# Nanobody mutations at the interface with a Methanocella FAS1 domain protein

The target was a FAS1 domain-containing protein from Methanocella, and the sequence used may represent a single domain of it. The binder was a 114-residue nanobody (VHH). All structures and outcomes were computed, and none was measured.

Target sequence: MGDVLRPLNEMTASEVLGEEGMFTNFIRALELSGVGDMLEKKGPYTIFAPTDEVFNEYTMGGLAGSAKLEDLLWHFIVPGKYTYEDLHRLHLLKTVGGYLLRIEAHDGIRVNGADIAKPDIPYNKGVIHEITKAEGP

Starting nanobody: QVQLVESGGGLVQAGGSLRLSCAASGSISDVFLMGWYRQAPGKQRELVAAIFNNDETNYADSVKGRFTLSRDNAKNTVYLQMNSLKPEDTAVYYCNVIGKSKYWGQGTQVTVSS

Backbone model:
């Protein structure tokens, strides 16, 4: 009776990502910072969702500064809906916080050096691209 | 709001051990990351070790295998066990907590004599 699967486009980003187990720190950070709630109030957004490995390394690099957890998260979130196909035509995207993401589109797409592993995942306010640690130089 | 109390620093001979502790008051469930930084004279503050709320740990390369970070959730306390200490480990060690806000301890001096 209660086992009806919800379409991804009716789910929050945290709900969509929670099914995979690789985004536990990103999801927790969205909750603690309040950014997750802010994402539900406005949109559309493109979320570059980092695996725990990518997110932990990014967070460690940001610890020396005085950034709040919220500020770190806005580095992964872009206003507007950008598909994988759209990203092939871009070199830069500006995040919600005004930070620049460098897009490198050759055999695949890298965003600030992280590989897009699973693109074009819908959620209720836009699109998610899962990013993972790039292999090698 | 989180308040941090550091302890356990001191003077030790090379090859010795120390255990630093950092007790956090306030809601531990609002904490994303706890860790330790250190600053040696004339050098920049550097990360030593961090533990995330899912118990994943990360260490600076210079301390891997020698330092162990652990957490006691019942006491809202993290510990840095420092073994095989070297004179190069001499620094002021600061506890750091990141949740909704970022908090620093006042620092505890560790001095390793040769």
């Amino acid at each position: 009776m209660g086992d009806v699967l919800r379409p991804l486009n009716e789910m929050t980003a945290s709900e969509v990502l929670g099914e995979e187990g690789m985004f536990t720190n990103f999801i927790r950070a969205l909750e603690l910072s309040g950014v997750g709630d802010m994402l539900e109030k406005k949109g559309p957004y493109t979320i570059f969702a980092p695996t725990d490995e990518v997110f932990n390394e990014y967070t460690m690099g940001g610890l020396a500064g005085s950034a709040k957890l919220e500020d770190l998260l806005w580095h992964f979130i872009v206003p507007g809906k950008y598909t994988y196909e759209d990203l092939h035509r871009l070199h830069l995207l500006k995040t919600v916080g005004g930070y620049l993401l460098r897009i490198e589109a050759h055999d695949g797409i890298r965003v600030n050096g992280a590989d897009i592993a699973k693109p074009d995942i819908p959620y209720n306010k836009g699109v998610i691209h899962e990013i993972t640690k790039a292999e090698g130089p | 709001q989180v308040q941090l109390v550091e302890s356990g620093g001191g003077l030790v001979q090379a090859g010795g051990s120390l255990r630093l502790s950092c007790a956090a008051s306030g809601s531990i469930s609002d904490v994303f990351l706890m860790g330790w930084y250190r600053q040696a004279p004339g050098k920049q503050r550097e990360l030593v070790a961090a533990i995330f709320n899912n118990d994943e740990t990360n260490y600076a390369d210079s301390v891997k295998g020698r330092f162990t970070l652990s957490r006691d959730n019942a006491k809202n306390t993290v510990y840095l066990q420092m073994n095989s200490l070297k004179p190069e480990d001499t620094a002021v060690y600061y506890c750091n907590v990141i949740g909704k806000s970022k908090y620093w301890g006042q620092g505890t001096q560790v001095t390793v004599s040769s």

The site on the target comprised helical residues T24, N25, R28, A29, L32, D52, F55, N56, T59, M60, L69 and L72, together with a loop running from L63 to K68. Numbering is sequential along each chain and follows no antibody scheme.

In the starting model, the nanobody's CDR1 and CDR2 lay against the helices, CDR3 met the loop, and framework residues Y37 and L47 touched target L63 and M60, respectively. Each mutant was made from the current lead, initially the starting nanobody, and compared with it. All mutations were in the nanobody.

## V31R

V31 in CDR1, which only grazed target L32, was replaced with arginine. The mutant ranked lower and was dropped. It could not be placed on the target with confidence, so its contacts were unknown. A long, charged side chain may have been a poor match for a position near a leucine.

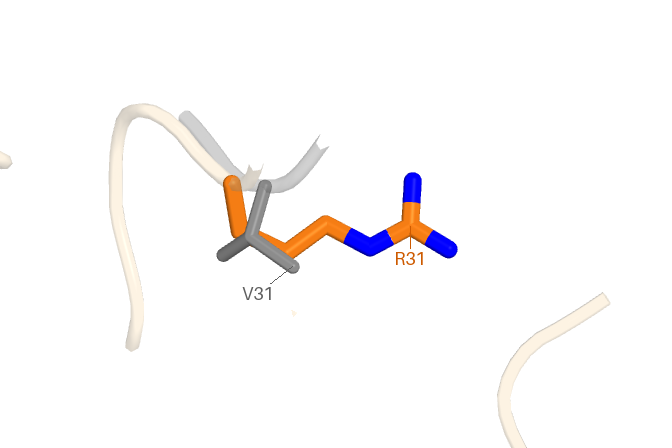
V31R laid onto the earlier design's pose, with the old side chain in gray and the new one in orange; target residues, blue in the close-ups, are too distant to be drawn here. Here and below, any dashes link polar atoms that lie close in one sampled model; the description keeps to bonds found in a majority of the models.

## V31Q

The same valine, with its marginal contact to target L32, was next changed to glutamine. Predicted binding was reduced, and V31 stayed. Again the model gave no reliable binding position. Because glutamine is neutral, charge alone could not account for both results, which suggested that this position disfavored long, polar side chains.

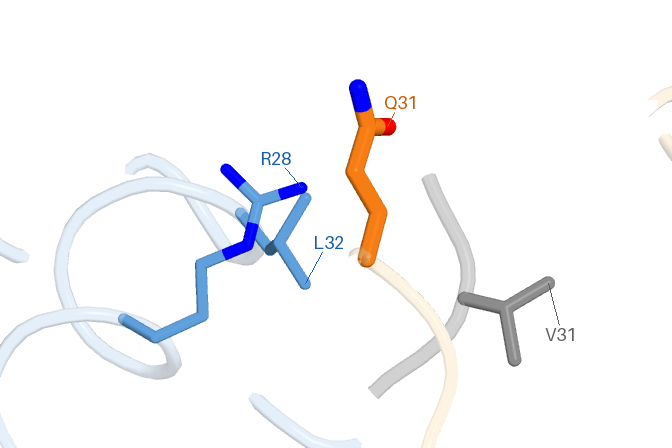
V31Q laid onto the earlier design's pose, with target R28 and L32.

## D30T

D30 in CDR1 lay at the edge of contact with target R28 and L32, and was mutated to threonine. The predicted effect was negative, so the aspartate was kept. The mutant's placement was uncertain. Removing a negative charge near R28 might have cost some attraction, although the starting model showed no salt bridge there.

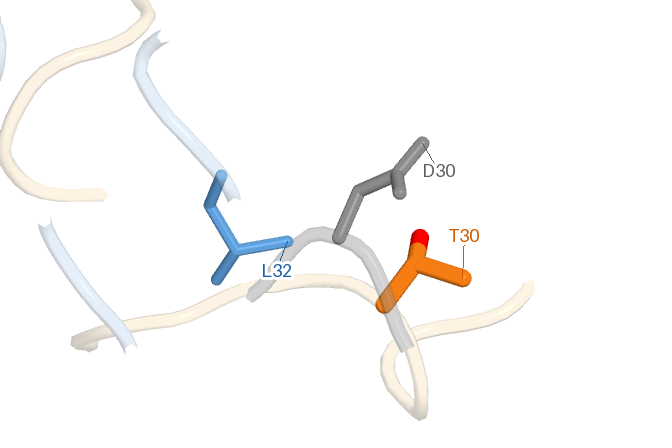
D30T, with target L32.

## G99V

G99 in CDR3, which just brushed target L69, became valine. This mutation was predicted to destabilize the complex and was not carried forward. No dependable arrangement of the two proteins emerged. Glycine permits backbone angles that a β-branched residue resists, so valine may have distorted CDR3.

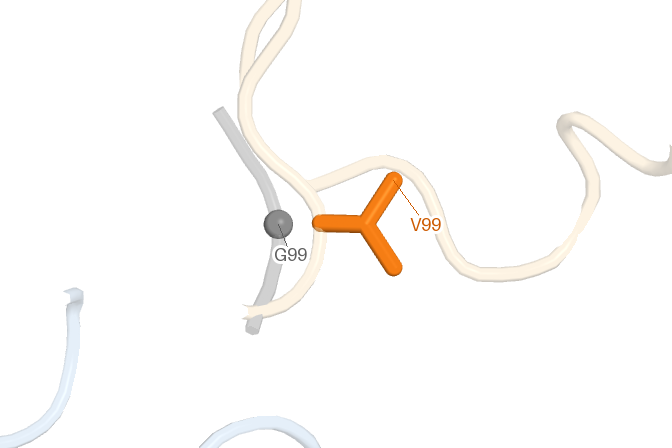
G99V, with no target residue near enough to be drawn.

## N54L

N54 in CDR2 formed hydrogen bonds with target T24 and N25 before its replacement by leucine. The mutant ranked below the current lead and was discarded. It too lacked a trustworthy modelled position. Leucine is similar to asparagine in size but has no side-chain donor or acceptor, and it probably left this polar patch without a partner.

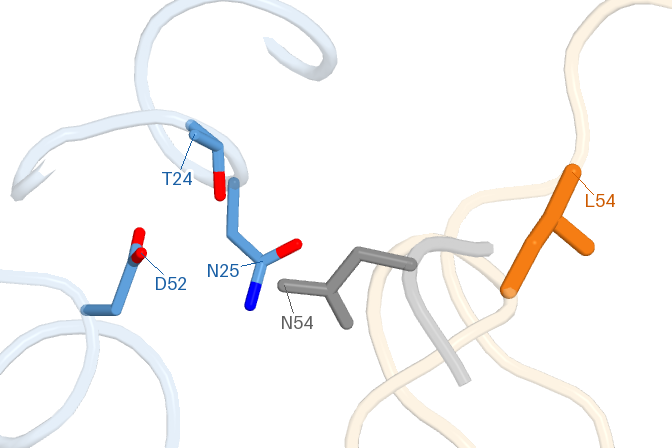
N54L laid onto the earlier design's pose, with target T24, N25 and D52.

## K102R

K102 in CDR3, hydrogen-bonded to the backbone of target L63 and G65, was exchanged for arginine. Predicted binding was essentially unchanged, and the current lead kept its lysine. R102 bonded to the backbone of target A64, rested against A64, G65 and A67, and formed a main-chain hydrogen bond with A67. Both side chains are long, flexible donors, and one way of holding the loop apparently substituted for another.

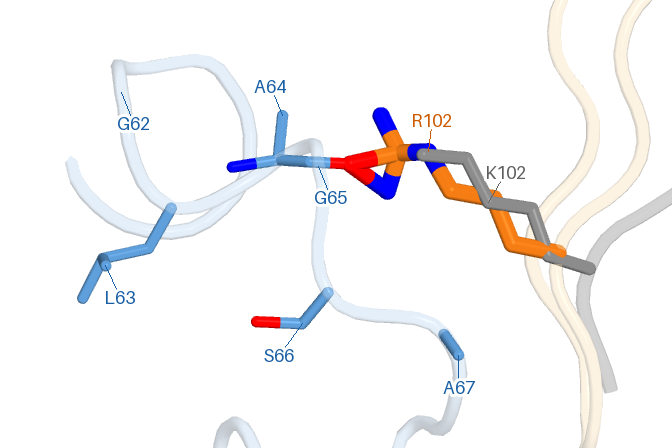
K102R, with the target loop from G62 to A67.

## L33I

L33 in CDR1 had no persistent contact with the target and was changed to isoleucine. The predicted effect was neutral, and the mutation was not adopted. I33 also made no lasting contact, although the neighboring nanobody residue F32 now reached target L32. That addition was evidently too minor to alter the ranking.

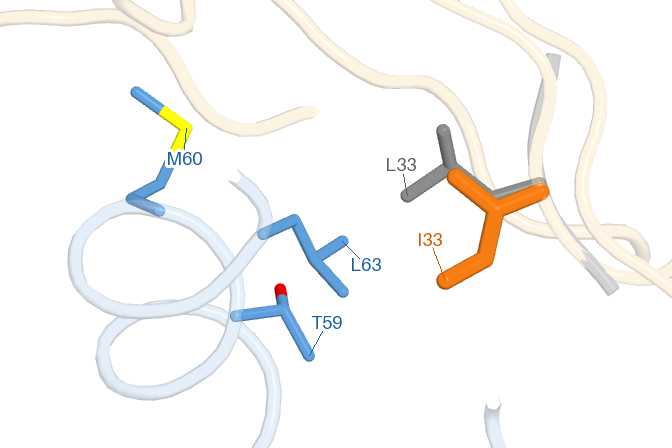
L33I, with target T59, M60 and L63.

## L33V

The same leucine, which did not steadily engage the target, was shortened to valine. The mutant ranked about level with the current lead, and L33 remained. As with isoleucine, the new side chain found no stable partner, while nanobody F32 gained contact with target L32. Position 33 thus appeared indifferent among these aliphatic residues.

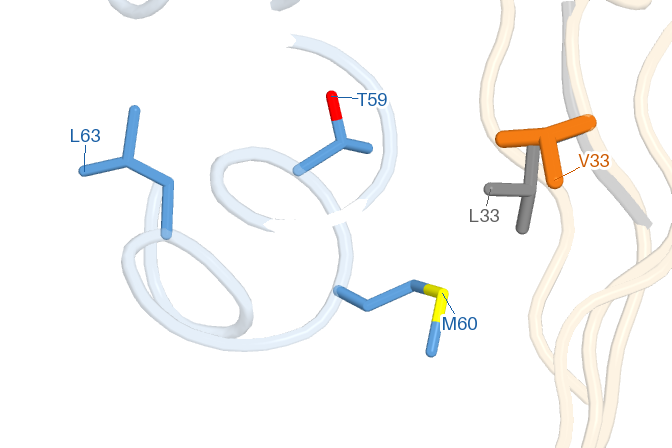
L33V, with target T59, M60 and L63.

## N53F

N53 in CDR2, which lay against target R28, was replaced with phenylalanine. This was predicted to boost binding, and the mutant became the current lead. F53 kept the contact with R28 and extended to target T24, while nanobody N54 gained packing against target N25. An aromatic ring offers a broad face to an arginine side chain and to the methyl group of threonine, so it probably covered this part of the helix better than the small amide had.

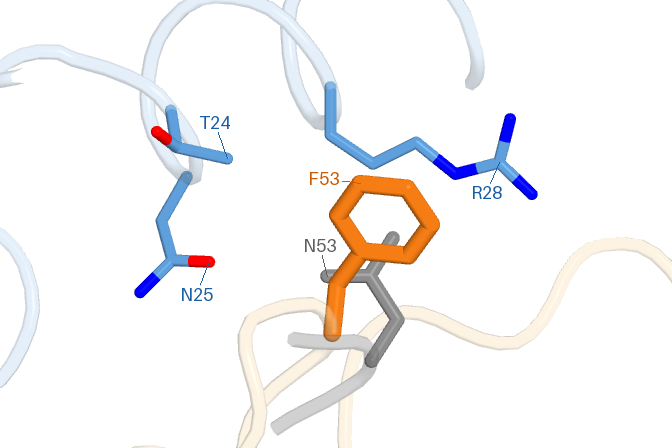
N53F, with target T24, N25 and R28.

## F32L

F32 in CDR1 sat among target N25, A29, F55 and L69, and was mutated to leucine. The mutant ranked higher and took over as the current lead, carrying N53F+F32L. The new leucine retained those partners and added target R28. Elsewhere, nanobody E56 no longer lay close to the like-charged target D52. The smaller, nonplanar side chain may have fitted better between the helices, and relief of the charge repulsion may also have contributed.

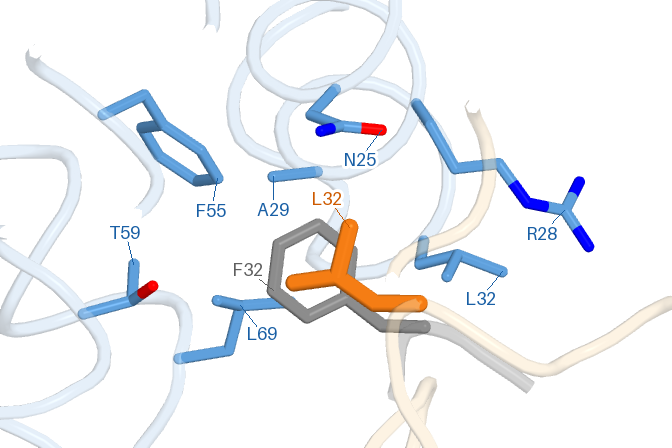
F32L, with target N25, R28, A29, L32, F55, T59 and L69.

## T57I

T57 in CDR2, which made no consistent contact with the target, was changed to isoleucine. Predicted binding was improved, and T57I joined N53F+F32L in the current lead. I57 had no regular target partner either, so the contacts did not explain the gain. An indirect effect on the shape of CDR2 was possible.

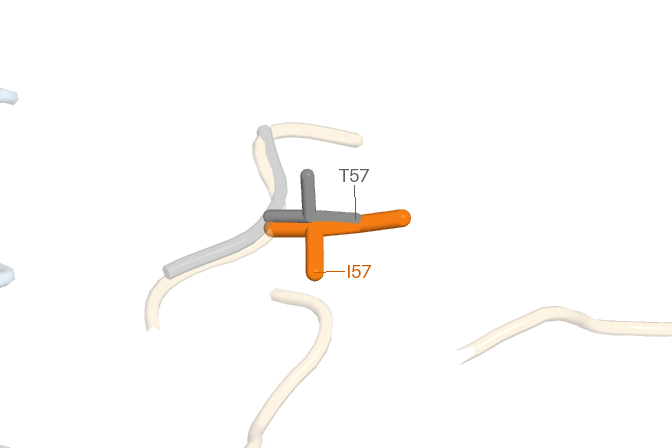
T57I, with no target residue close enough to appear.

## Y59D

Y59, at the end of CDR2, touched target M60 only lightly and was replaced with aspartate. The predicted effect was strongly negative, and the tyrosine was retained. D59 had no sustained contact with the target. Nanobody Y37 lost a hydrogen bond to the backbone of target L63, and nanobody N58 lost one to target N56, although nanobody K102 gained a bond to the L63 backbone. These scattered changes suggested that the tyrosine had supported the nanobody's binding surface in a way that a small, charged residue could not.

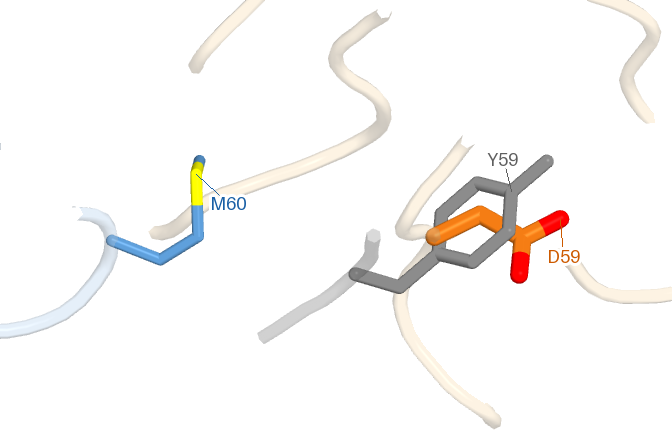
Y59D, with target M60.

## I98W+K102S

Two CDR3 residues were mutated together. I98, which lay against target L63, became tryptophan, and K102, by then hydrogen-bonded to the backbone of target G65 and A67, became serine. The pair was predicted to stabilize the complex, and both mutations entered the current lead.

W98 nestled against target A64, L69 and L72 and formed a hydrogen bond with the backbone of A67, whereas S102 only skimmed G65. Nanobody framework residue W104 gained contact with target G65. Meanwhile, nanobody L32 lost contact with target L69, and nanobody Y37 lost its bond to the target L63 backbone. Tryptophan combines a large nonpolar surface with a hydrogen-bond donor, which plausibly suited leucines bordered by exposed backbone, and serine may have left it room. Neither mutation was tested alone, so the gain could be assigned only to the pair.

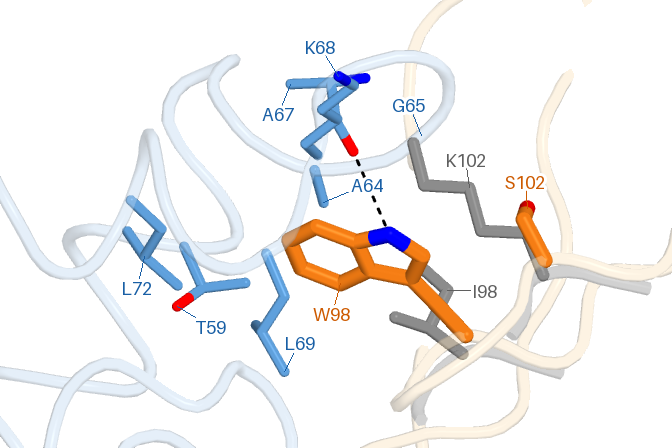
I98W+K102S, with target T59, A64, G65, A67, K68, L69 and L72.

## F52N

F52 in CDR2 spanned target N25, N56, T59 and M60, and was changed to asparagine. The mutant ranked far lower and was set aside. N52 made a hydrogen bond to target N56 but did not reproduce the ring's packing.

CDR1 contacts changed as well. Nanobody V31 lost its backbone hydrogen bond to target R28, nanobody L32 traded target N25 and F55 for target L32, and nanobody L33 came against target T59 and M60. The ring had probably both filled the center of the interface and helped hold CDR1 in position, roles for which a polar bond was a poor substitute.

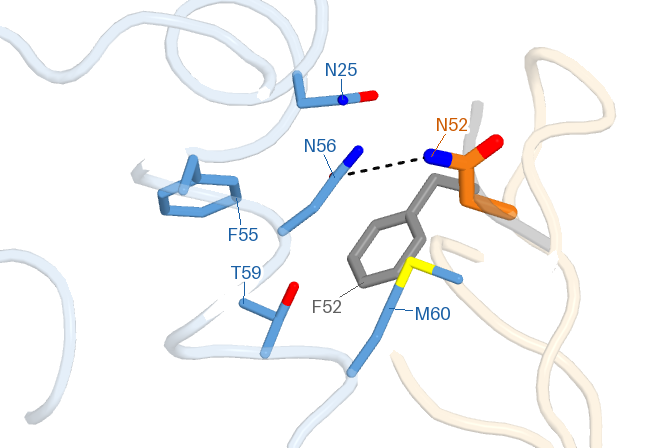
F52N, with target N25, F55, N56, T59 and M60.

## N58I

N58 in CDR2 was hydrogen-bonded to target N56 and lay against both that residue and target M60. Its mutation to isoleucine was predicted to diminish binding, so the current lead stood. I58 preserved the packing but could not form the hydrogen bond. Nanobody A50 gained contact with target M60, and W98 with target T59 and A67, while nanobody Y37 lost contact with target A64. The added nonpolar contacts apparently did not make up for the lost pairing of asparagines.

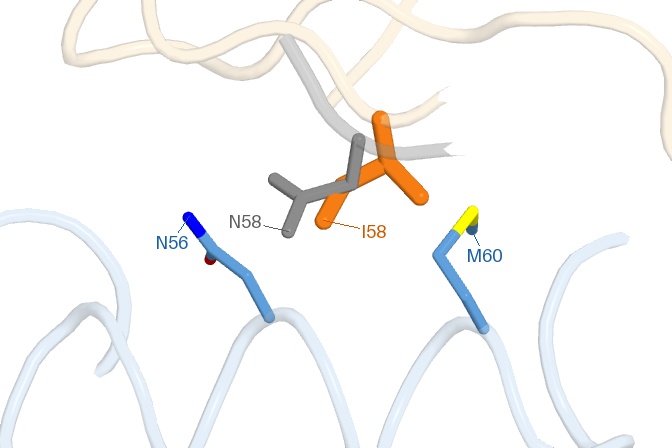
N58I, with target N56 and M60.

## N54D+E56L

In CDR2, N54 became aspartate and E56 became leucine. N54 had rested against target T24 and N25, with hydrogen bonds to N25 and D52, and E56 had bonded to target N56. Predicted binding was reduced, and neither mutation was kept.

D54 maintained the packing and the bonds to target N25, but it lost the bond to target D52 and placed a negative charge beside that carboxylate. L56 made only glancing contact with target N56. Repulsion and lost hydrogen bonds were both plausible causes, and the double mutant did not separate them.

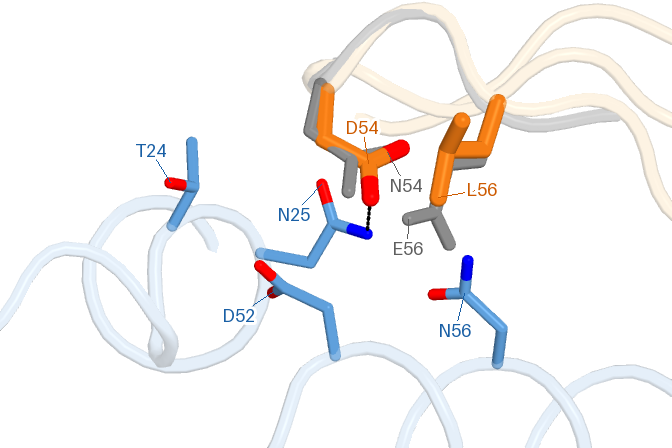
N54D+E56L, with target T24, N25, D52 and N56.

## Final design

The best design carried F32L+N53F+T57I+I98W+K102S. It ranked far higher than the starting nanobody, and its interface was predicted with confidence.

Final nanobody: QVQLVESGGGLVQAGGSLRLSCAASGSISDVLLMGWYRQAPGKQRELVAAIFFNDEINYADSVKGRFTLSRDNAKNTVYLQMNSLKPEDTAVYYCNVWGKSSYWGQGTQVTVSS

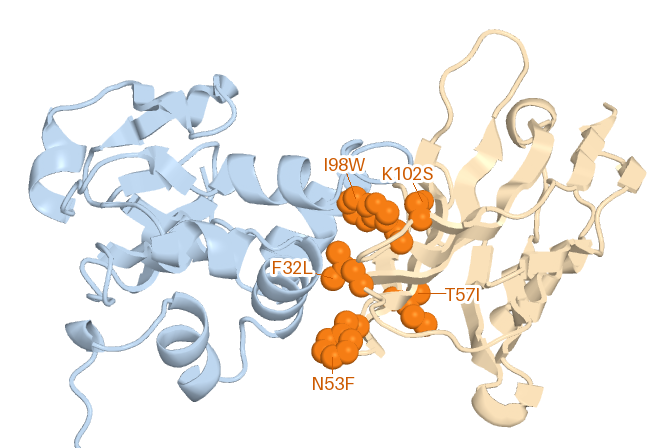
The final complex, with the target in pale blue, the nanobody in pale orange and the side chains that differ from the start as orange spheres.

## What the predictions favored for this target

The predictions favored well-fitted nonpolar side chains against the target's helices. On the nanobody, these were phenylalanine at 52 across target N25, N56, T59 and M60, phenylalanine at 53 over target T24 and R28, and leucine in preference to phenylalanine at 32, beside target A29 and F55. At the target loop and the adjacent L69 and L72, tryptophan at 98 was favored in combination with serine at 102. Framework residues Y37, L47 and W104 completed the modelled interface but were not varied.

Polar target residues appeared to need polar partners. Asparagine was preferred at nanobody position 54, facing target N25 and D52, and at 58, facing target N56, to which nanobody E56 also bonded. Around the periphery, the predictions favored keeping nanobody D30, V31, Y59 and G99, preferred isoleucine at 57 for no evident reason, and tolerated leucine, isoleucine or valine at 33.

The changes most to be avoided were a small polar residue in place of the ring at nanobody position 52 and aspartate in place of the ring at 59. The predictions also argued against long polar side chains at 31, aliphatic replacements for the hydrogen-bonding asparagines and, less certainly, a negative charge next to target D52.